# Side-chain swaps in a nanobody against a DUF503 domain-containing protein

Target, a DUF503 domain-containing protein: MTLATLRLELRVGNCESLREKRRRMQAIMSKLRQHFNVSITEDGRIDDPAHALLIVAVVGRTRRDTRETLDRVADAVAAYPRAELLSQVITEV

Starting nanobody, numbered sequentially along the chain: EVQLVESGGGVVQPGGSLRLSCVASRITDPLRRMAWYRQTPGNQRDWLATIVSPSQANYADSVKGRFTVSRDNAKNTVYLQMNSLRPEDTALYYCRDLRKTYWGQGTLVTVSS

The two are predicted to dock like this:
């Protein structure tokens, strides 16, 4: 049994206000929660209208299963319209 | 150690087309999240496109409709098809594996009449 986390840094493109950026971040997180059995929160840069940090956590049977789940989450974020994935770090506990 | 090699750059007239290639020098890691960038002198690298699967890609507004990213998993190669090129597309073009931190040398595209 394994716990793993994924830290994602994003540039959220063409937001004219912090309210718009936060709305888009809520949409991204809602979509991820719908598709994946994971825990998700924002971690820092809450007041930055152009950038966001996401933390994702998953528990699974094996390190391979948890890593693949987090890789699928990263794929979904990287493909999300008008968002640029800047960095990703997977940490296994 | 994995290195990415960009190629296919050159000189082209406005309105022309080029296809850039990005080949991984070692194929022990299957392609996954790959991206294209460009850079002009004195500026930071601009993101252009990301491809996460053969059928799923995301584009910057500045190139949407003109550029298409694709990949050939059998050849471990990512492509950038650039159409309707303009002088402002003149830049050094880079590919990147978003799971890694390294950059290649890039391939130069010059659009001039």
């Amino acid at each position: 049994m394994t716990l793993a986390t994924l830290r994602l840094e994003l540039r959220v493109g063409n937001c004219e206000s912090l309210r718009e950026k936060r709305r888009r971040m809520q949409a991204i997180m809602s979509k991820l929660r719908q598709h994946f059995n994971v825990s998700i929160t924002e971690d820092g840069r809450i007041d930055d209208p152009a950038h966001a940090l996401l933390i994702v956590a998953v528990v699974g049977r094996t390190r391979r299963d948890t890593r693949e789940t987090l890789d699928r989450v990263a794929d979904a974020v990287a493909a999300y319209p008008r968002a640029e994935l800047l960095s990703q770090v997977i940490t296994e506990v | 150690e994995v290195q990415l090699v960009e190629s296919g750059g050159g000189v082209v007239q406005p309105g022309g087309s080029l296809r850039l290639s990005c080949v991984a020098s070692r194929i022990t890691d299957p392609l996954r999240r790959m991206a294209w960038y460009r850079q002009t002198p004195g500026n930071q690298r601009d993101w252009l496109a990301t491809i996460v699967s053969p059928s799923q890609a995301n584009y910057a507004d500045s190139v949407k409709g003109r550029f298409t990213v694709s990949r050939d998993n059998a050849k471990n190669t990512v492509y950038l098809q650039m159409n309707s090129l303009r002088p402002e597309d003149t830049a050094l073009y880079y590919c990147r594996d978003l799971r890694k931190t390294y950059w290649g040398q890039g391939t130069l595209v010059t659009v001039s009449s």

All structures and binding outcomes here were computed rather than measured.

1. Q56L in CDR2 and L98Y in CDR3 of the binder: predicted binding went up from the starting design. L56 rested against target A79, as glutamine had. L98 had only grazed target L85 and Q88, whereas Y98 packed against both and hydrogen-bonded to the L85 backbone. That fuller contact may have helped, though neither swap was tested alone. Both were carried into the running best.

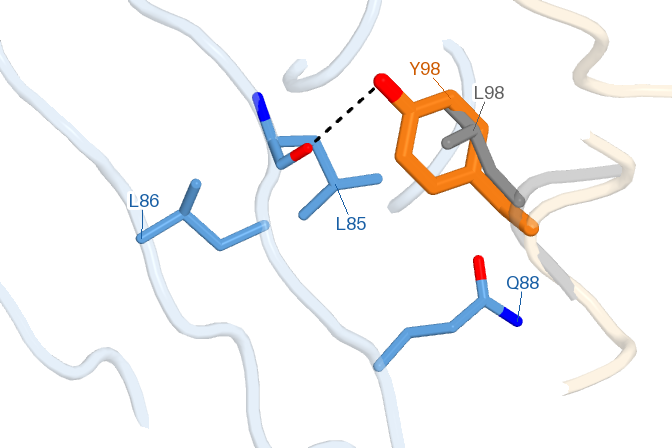
L98Y beside target L85, L86 and Q88, with the old side chain gray, the new one orange and target residues blue. In every panel, a dashed line is a polar contact in that particular model; only those that persist from model to model count as bonds in the text.

2. Given T28P in CDR1, the candidate was expected to fall short of the running best. Neither residue made lasting contact with the target, so the contacts did not explain the decline.

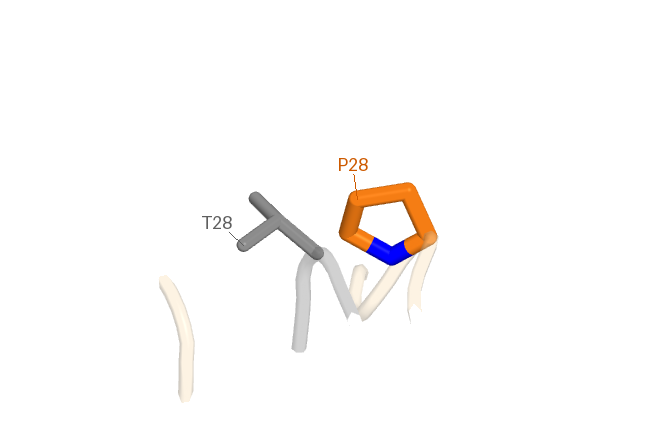
T28P, with no target residue close enough to draw.

3. With L56P and N58S in CDR2, the candidate performed far worse than the running best in prediction. The model could not place it reliably on the target. L56 and N58 had both packed against target A79, and N58 had hydrogen-bonded to the backbone of A78, Y80 and A83. Serine may have been too short for those bonds, or proline may have distorted the loop.

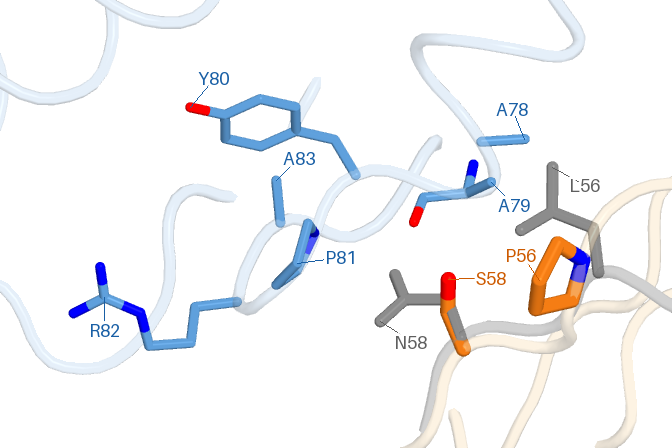
L56P and N58S laid onto the earlier pose, near target A78, A79, Y80 and A83.

4. The CDR2 pair T50D and V52G was likely a major setback. No dependable complex emerged. V52 had covered target D75, A78 and A79, while T50 had just brushed A78. Glycine removed a nonpolar side chain and aspartate added charge near a nonpolar patch, either of which could have been costly.

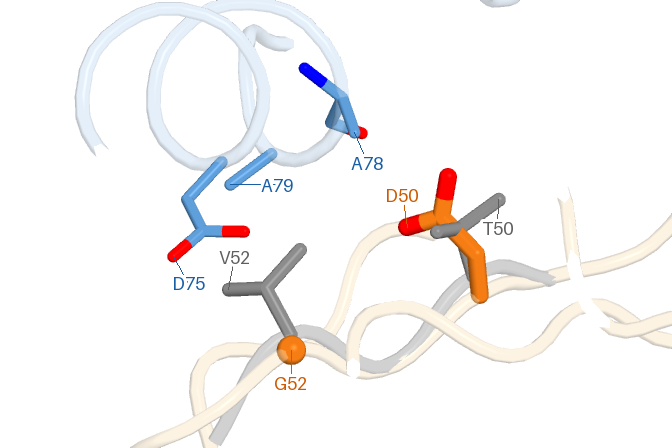
T50D and V52G laid onto the earlier pose, near target D75, A78 and A79.

5. Predicted affinity after N58D in CDR2 stood far below that of the running best. The binding arrangement became uncertain. Aspartate is nearly the same shape as asparagine, but it is negative and its side chain cannot ordinarily donate hydrogen bonds. The target backbone at A78, Y80 and A83, where a helix ends, probably needed the neutral amide as a partner.

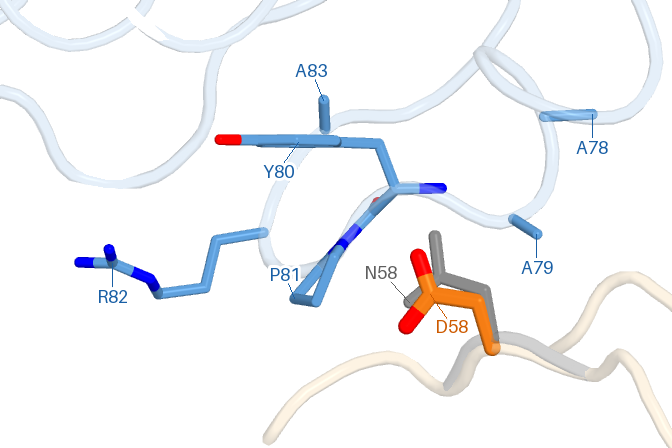
N58D laid onto the earlier pose, near target A78, A79, Y80 and A83.

6. The short version for N58V in CDR2 with Y98L in CDR3: likely much worse binding. V58 still touched target A79 but made none of asparagine's hydrogen bonds, and L98 only skimmed target L85 and Q88. Binder Y37 also lost its hydrogen bond to target E84. A new salt bridge from binder R32 to target D71 apparently could not offset these losses.

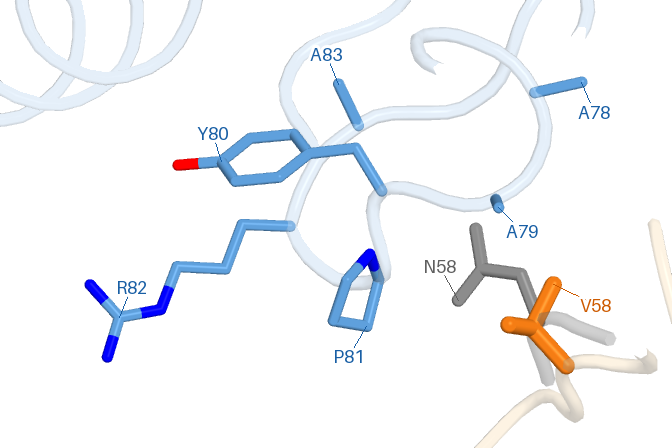
N58V near target A78, A79, Y80 and A83.

7. L56F in CDR2 and Y98T in CDR3: modelled binding fell steeply from the running best. The candidate had no trustworthy placement. Phenylalanine may have been too bulky where leucine had met target A79, and threonine too short to replace tyrosine against target L85 and Q88.

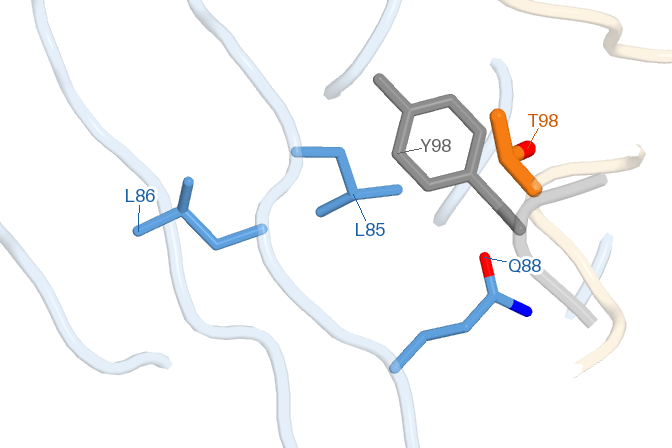
Y98T near target L85, L86 and Q88.

8. Given R32S in CDR1 and R96Y in CDR3, the candidate was expected to fall far short of the running best. Its position on the target was unresolved. R32 had formed salt bridges with target E68 and D75, and R96 had hydrogen-bonded to the target's L86 backbone. Both swaps removed a long, positive side chain, and their effects could not be separated.

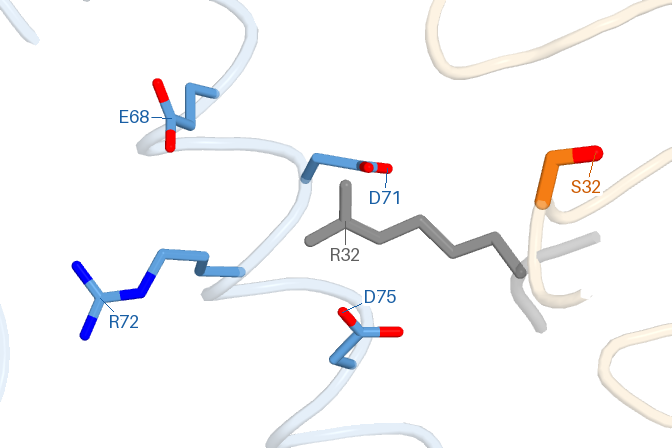
R32S near target E68, D71, R72 and D75.

9. The R96H form, altered in CDR3, performed far worse than the running best in prediction. It yielded no reliable complex. Histidine is shorter than arginine and mostly uncharged, so it probably could not maintain the bond to the target's L86 backbone. Even without R32S, replacing this arginine was costly.

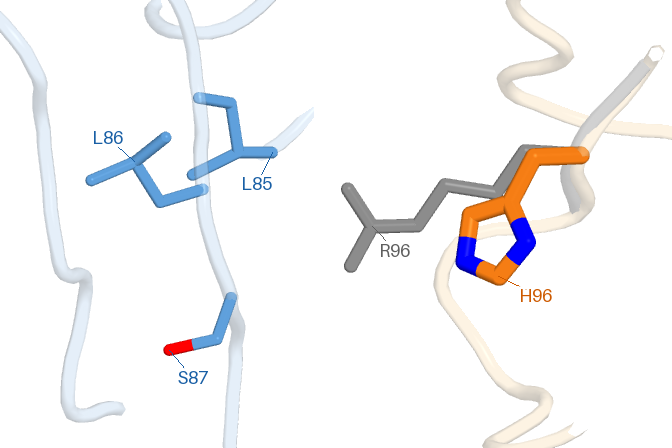
R96H laid onto the earlier pose, near target L85, L86 and S87.

10. R33L in CDR1 was likely a severe setback. The model settled on no convincing arrangement. R33 had formed salt bridges with target D71 and D75, hydrogen-bonded to Q88 and the D71 backbone, and packed against A74, D75 and A78. Leucine could offer packing but no charge or side-chain hydrogen bonds, which this acidic helix seemed to require.

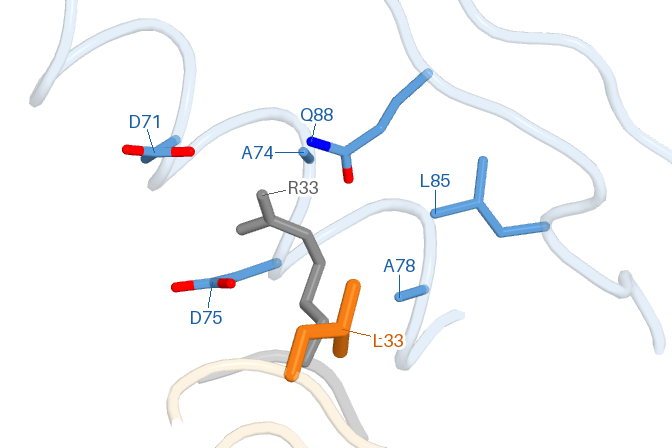
R33L laid onto the earlier pose, near target D71, A74, D75, A78 and Q88.

11. Predicted affinity after R32H and R33Q in CDR1 stood far below that of the running best. Again the complex was poorly defined. Both replacements can form hydrogen bonds, but neither has arginine's reach or dependable charge. Polarity alone was apparently no substitute for the salt bridges to target E68, D71 and D75.

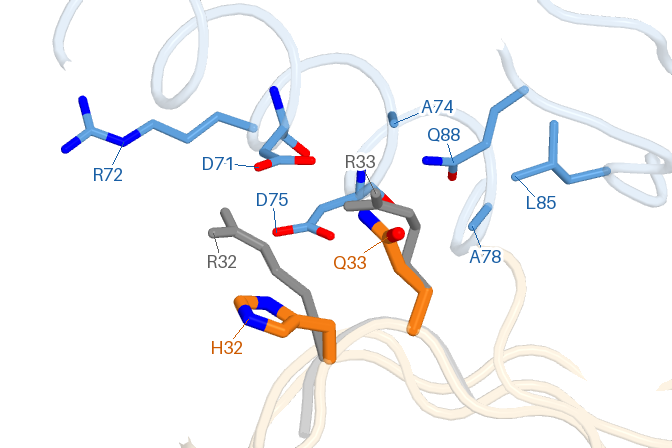
R32H and R33Q laid onto the earlier pose, near target D71, R72, D75 and Q88.

12. The short version for T101N in CDR3: likely better binding. Neither residue touched the target consistently, and the only contact change was that binder V52 stopped packing against target A79. The contacts therefore left the gain unexplained. N101 joined L56 and Y98 in the running best.

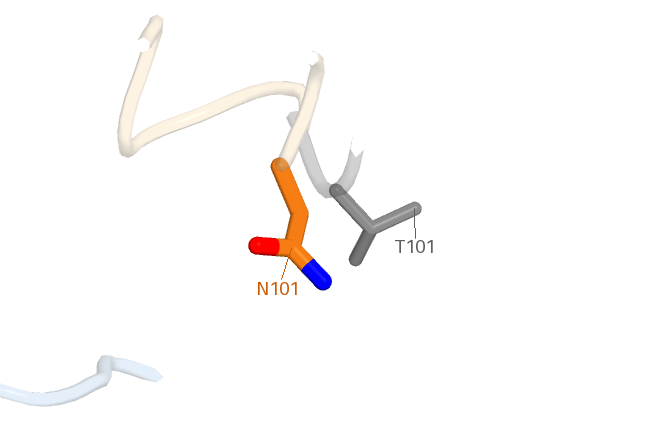
T101N, with no target residue near enough to show.

13. R99K in CDR3: predicted binding was about flat against the running best. Arginine had made only glancing contact with target D71 and Q88, whereas lysine formed a salt bridge with D71. The new bridge may have added little because binder R33 already paired with that aspartate. R99 was retained.

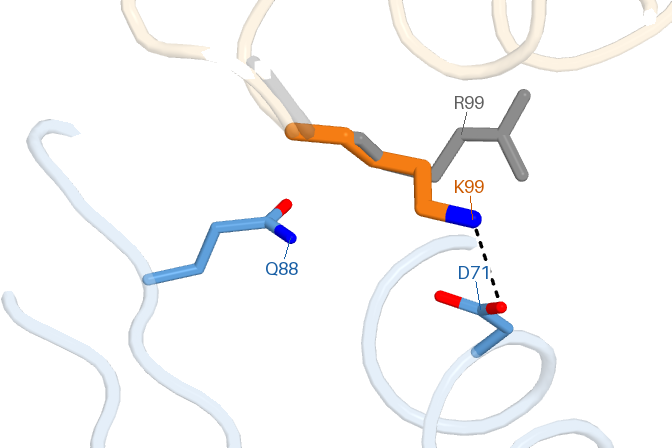
R99K near target D71 and Q88.

14. Given Y98T in CDR3, the candidate was expected to trail the running best. Threonine kept none of tyrosine's contacts with target L85 and Q88. Binder R33 also lost its bonds to target D71 and its packing on D75, while binder R33, Y37 and V52 gained packing on target L85, E84 and A79, respectively. A larger residue at 98 may have helped hold R33 in place. The decline was milder than in candidate 7, hinting that L56F had contributed there, although that candidate also lacked N101.

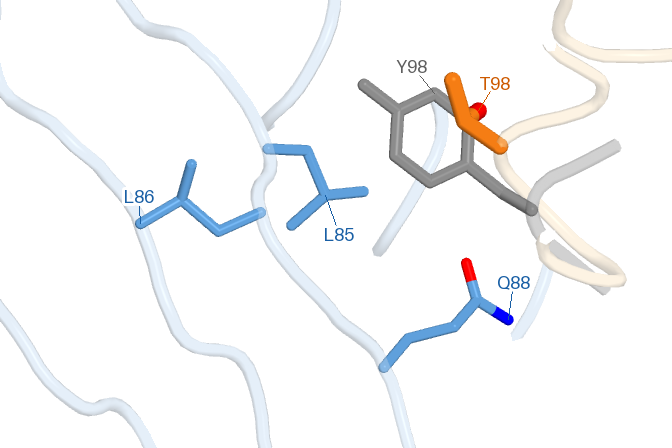
Y98T beside target L85, L86 and Q88.

15. With R32S in CDR1 and N58P in CDR2, the candidate performed far worse than the running best in prediction. No credible placement was found. Serine could not form R32's salt bridges to target E68 and D75, and proline could not donate hydrogen bonds to the target backbone as N58 had. Either loss might have been enough.

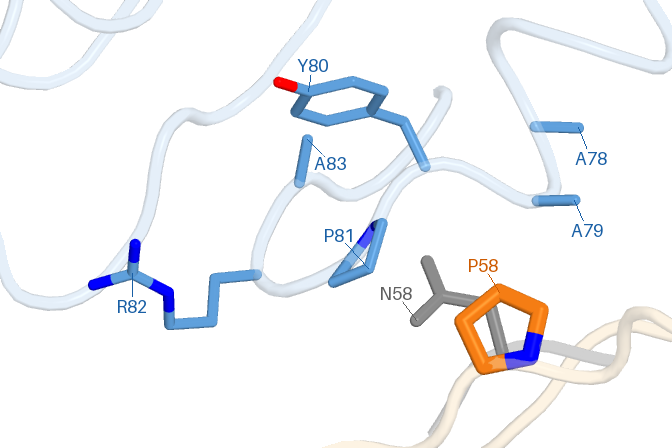
N58P laid onto the earlier pose, near target A78, A79, Y80 and A83.

16. P54G in CDR2 with Y98L in CDR3 was likely a wash. Position 54 had no persistent target contact with either residue, and L98 gave up tyrosine's hydrogen bond and close packing at target L85 and Q88. Binder V52 regained target A79, while binder D61 lost its hydrogen bond to target N14. Leucine thus seemed tolerable at 98, unless P54G masked a cost, which pointed to N58V as the likelier problem in candidate 6. Neither swap was kept.

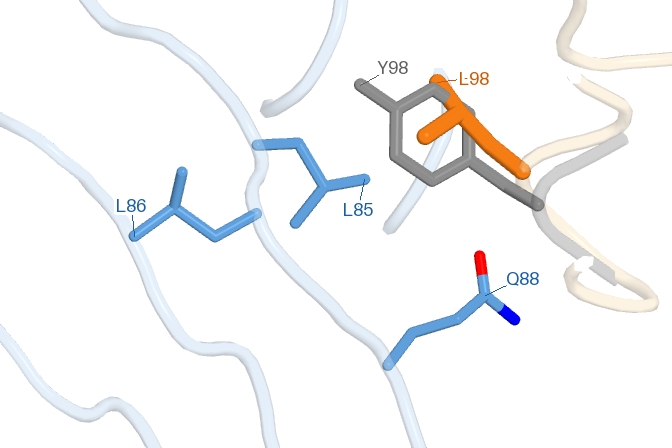
Y98L near target L85, L86 and Q88.

The best design overall was candidate 12, carrying Q56L, L98Y and T101N. It had a confidently modelled interface and was predicted to bind far better than the starting nanobody.

Its sequence: EVQLVESGGGVVQPGGSLRLSCVASRITDPLRRMAWYRQTPGNQRDWLATIVSPSLANYADSVKGRFTVSRDNAKNTVYLQMNSLRPEDTALYYCRDYRKNYWGQGTLVTVSS

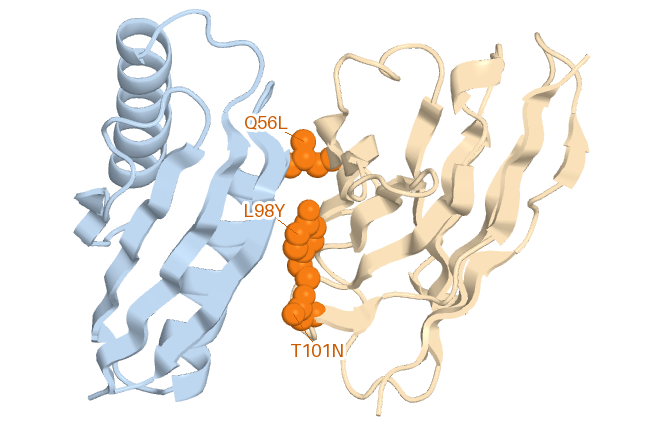
The whole final complex, with the target pale blue, the binder pale orange and the side chains that differ from the start as orange spheres.

Against this target, the predictions favored long, positive side chains facing the acidic helix at E68, D71 and D75. Binder R33 filled that role, probably aided by R32, which was never changed alone. They also favored hydrogen-bond donors matched to the target backbone: a neutral amide, binder N58, at A78, Y80 and A83, and a long arginine, binder R96, at L86.

Around these anchors, the favored design had medium-sized nonpolar residues, V52 and L56, against target D75 and A79, and framework Y37 and W47 against target E84. Binder position 98 appeared to need some bulk beside target L85 and Q88, with tyrosine making the fullest contact. Asparagine was preferred to threonine at 101 for reasons the contacts did not reveal.

The predictions argued against removing the charge at binder positions 32, 33 or 96, replacing N58, shrinking 98 to threonine or placing proline at 28. On evidence from paired swaps only, they also discouraged proline or phenylalanine at 56, and aspartate at 50 combined with glycine at 52.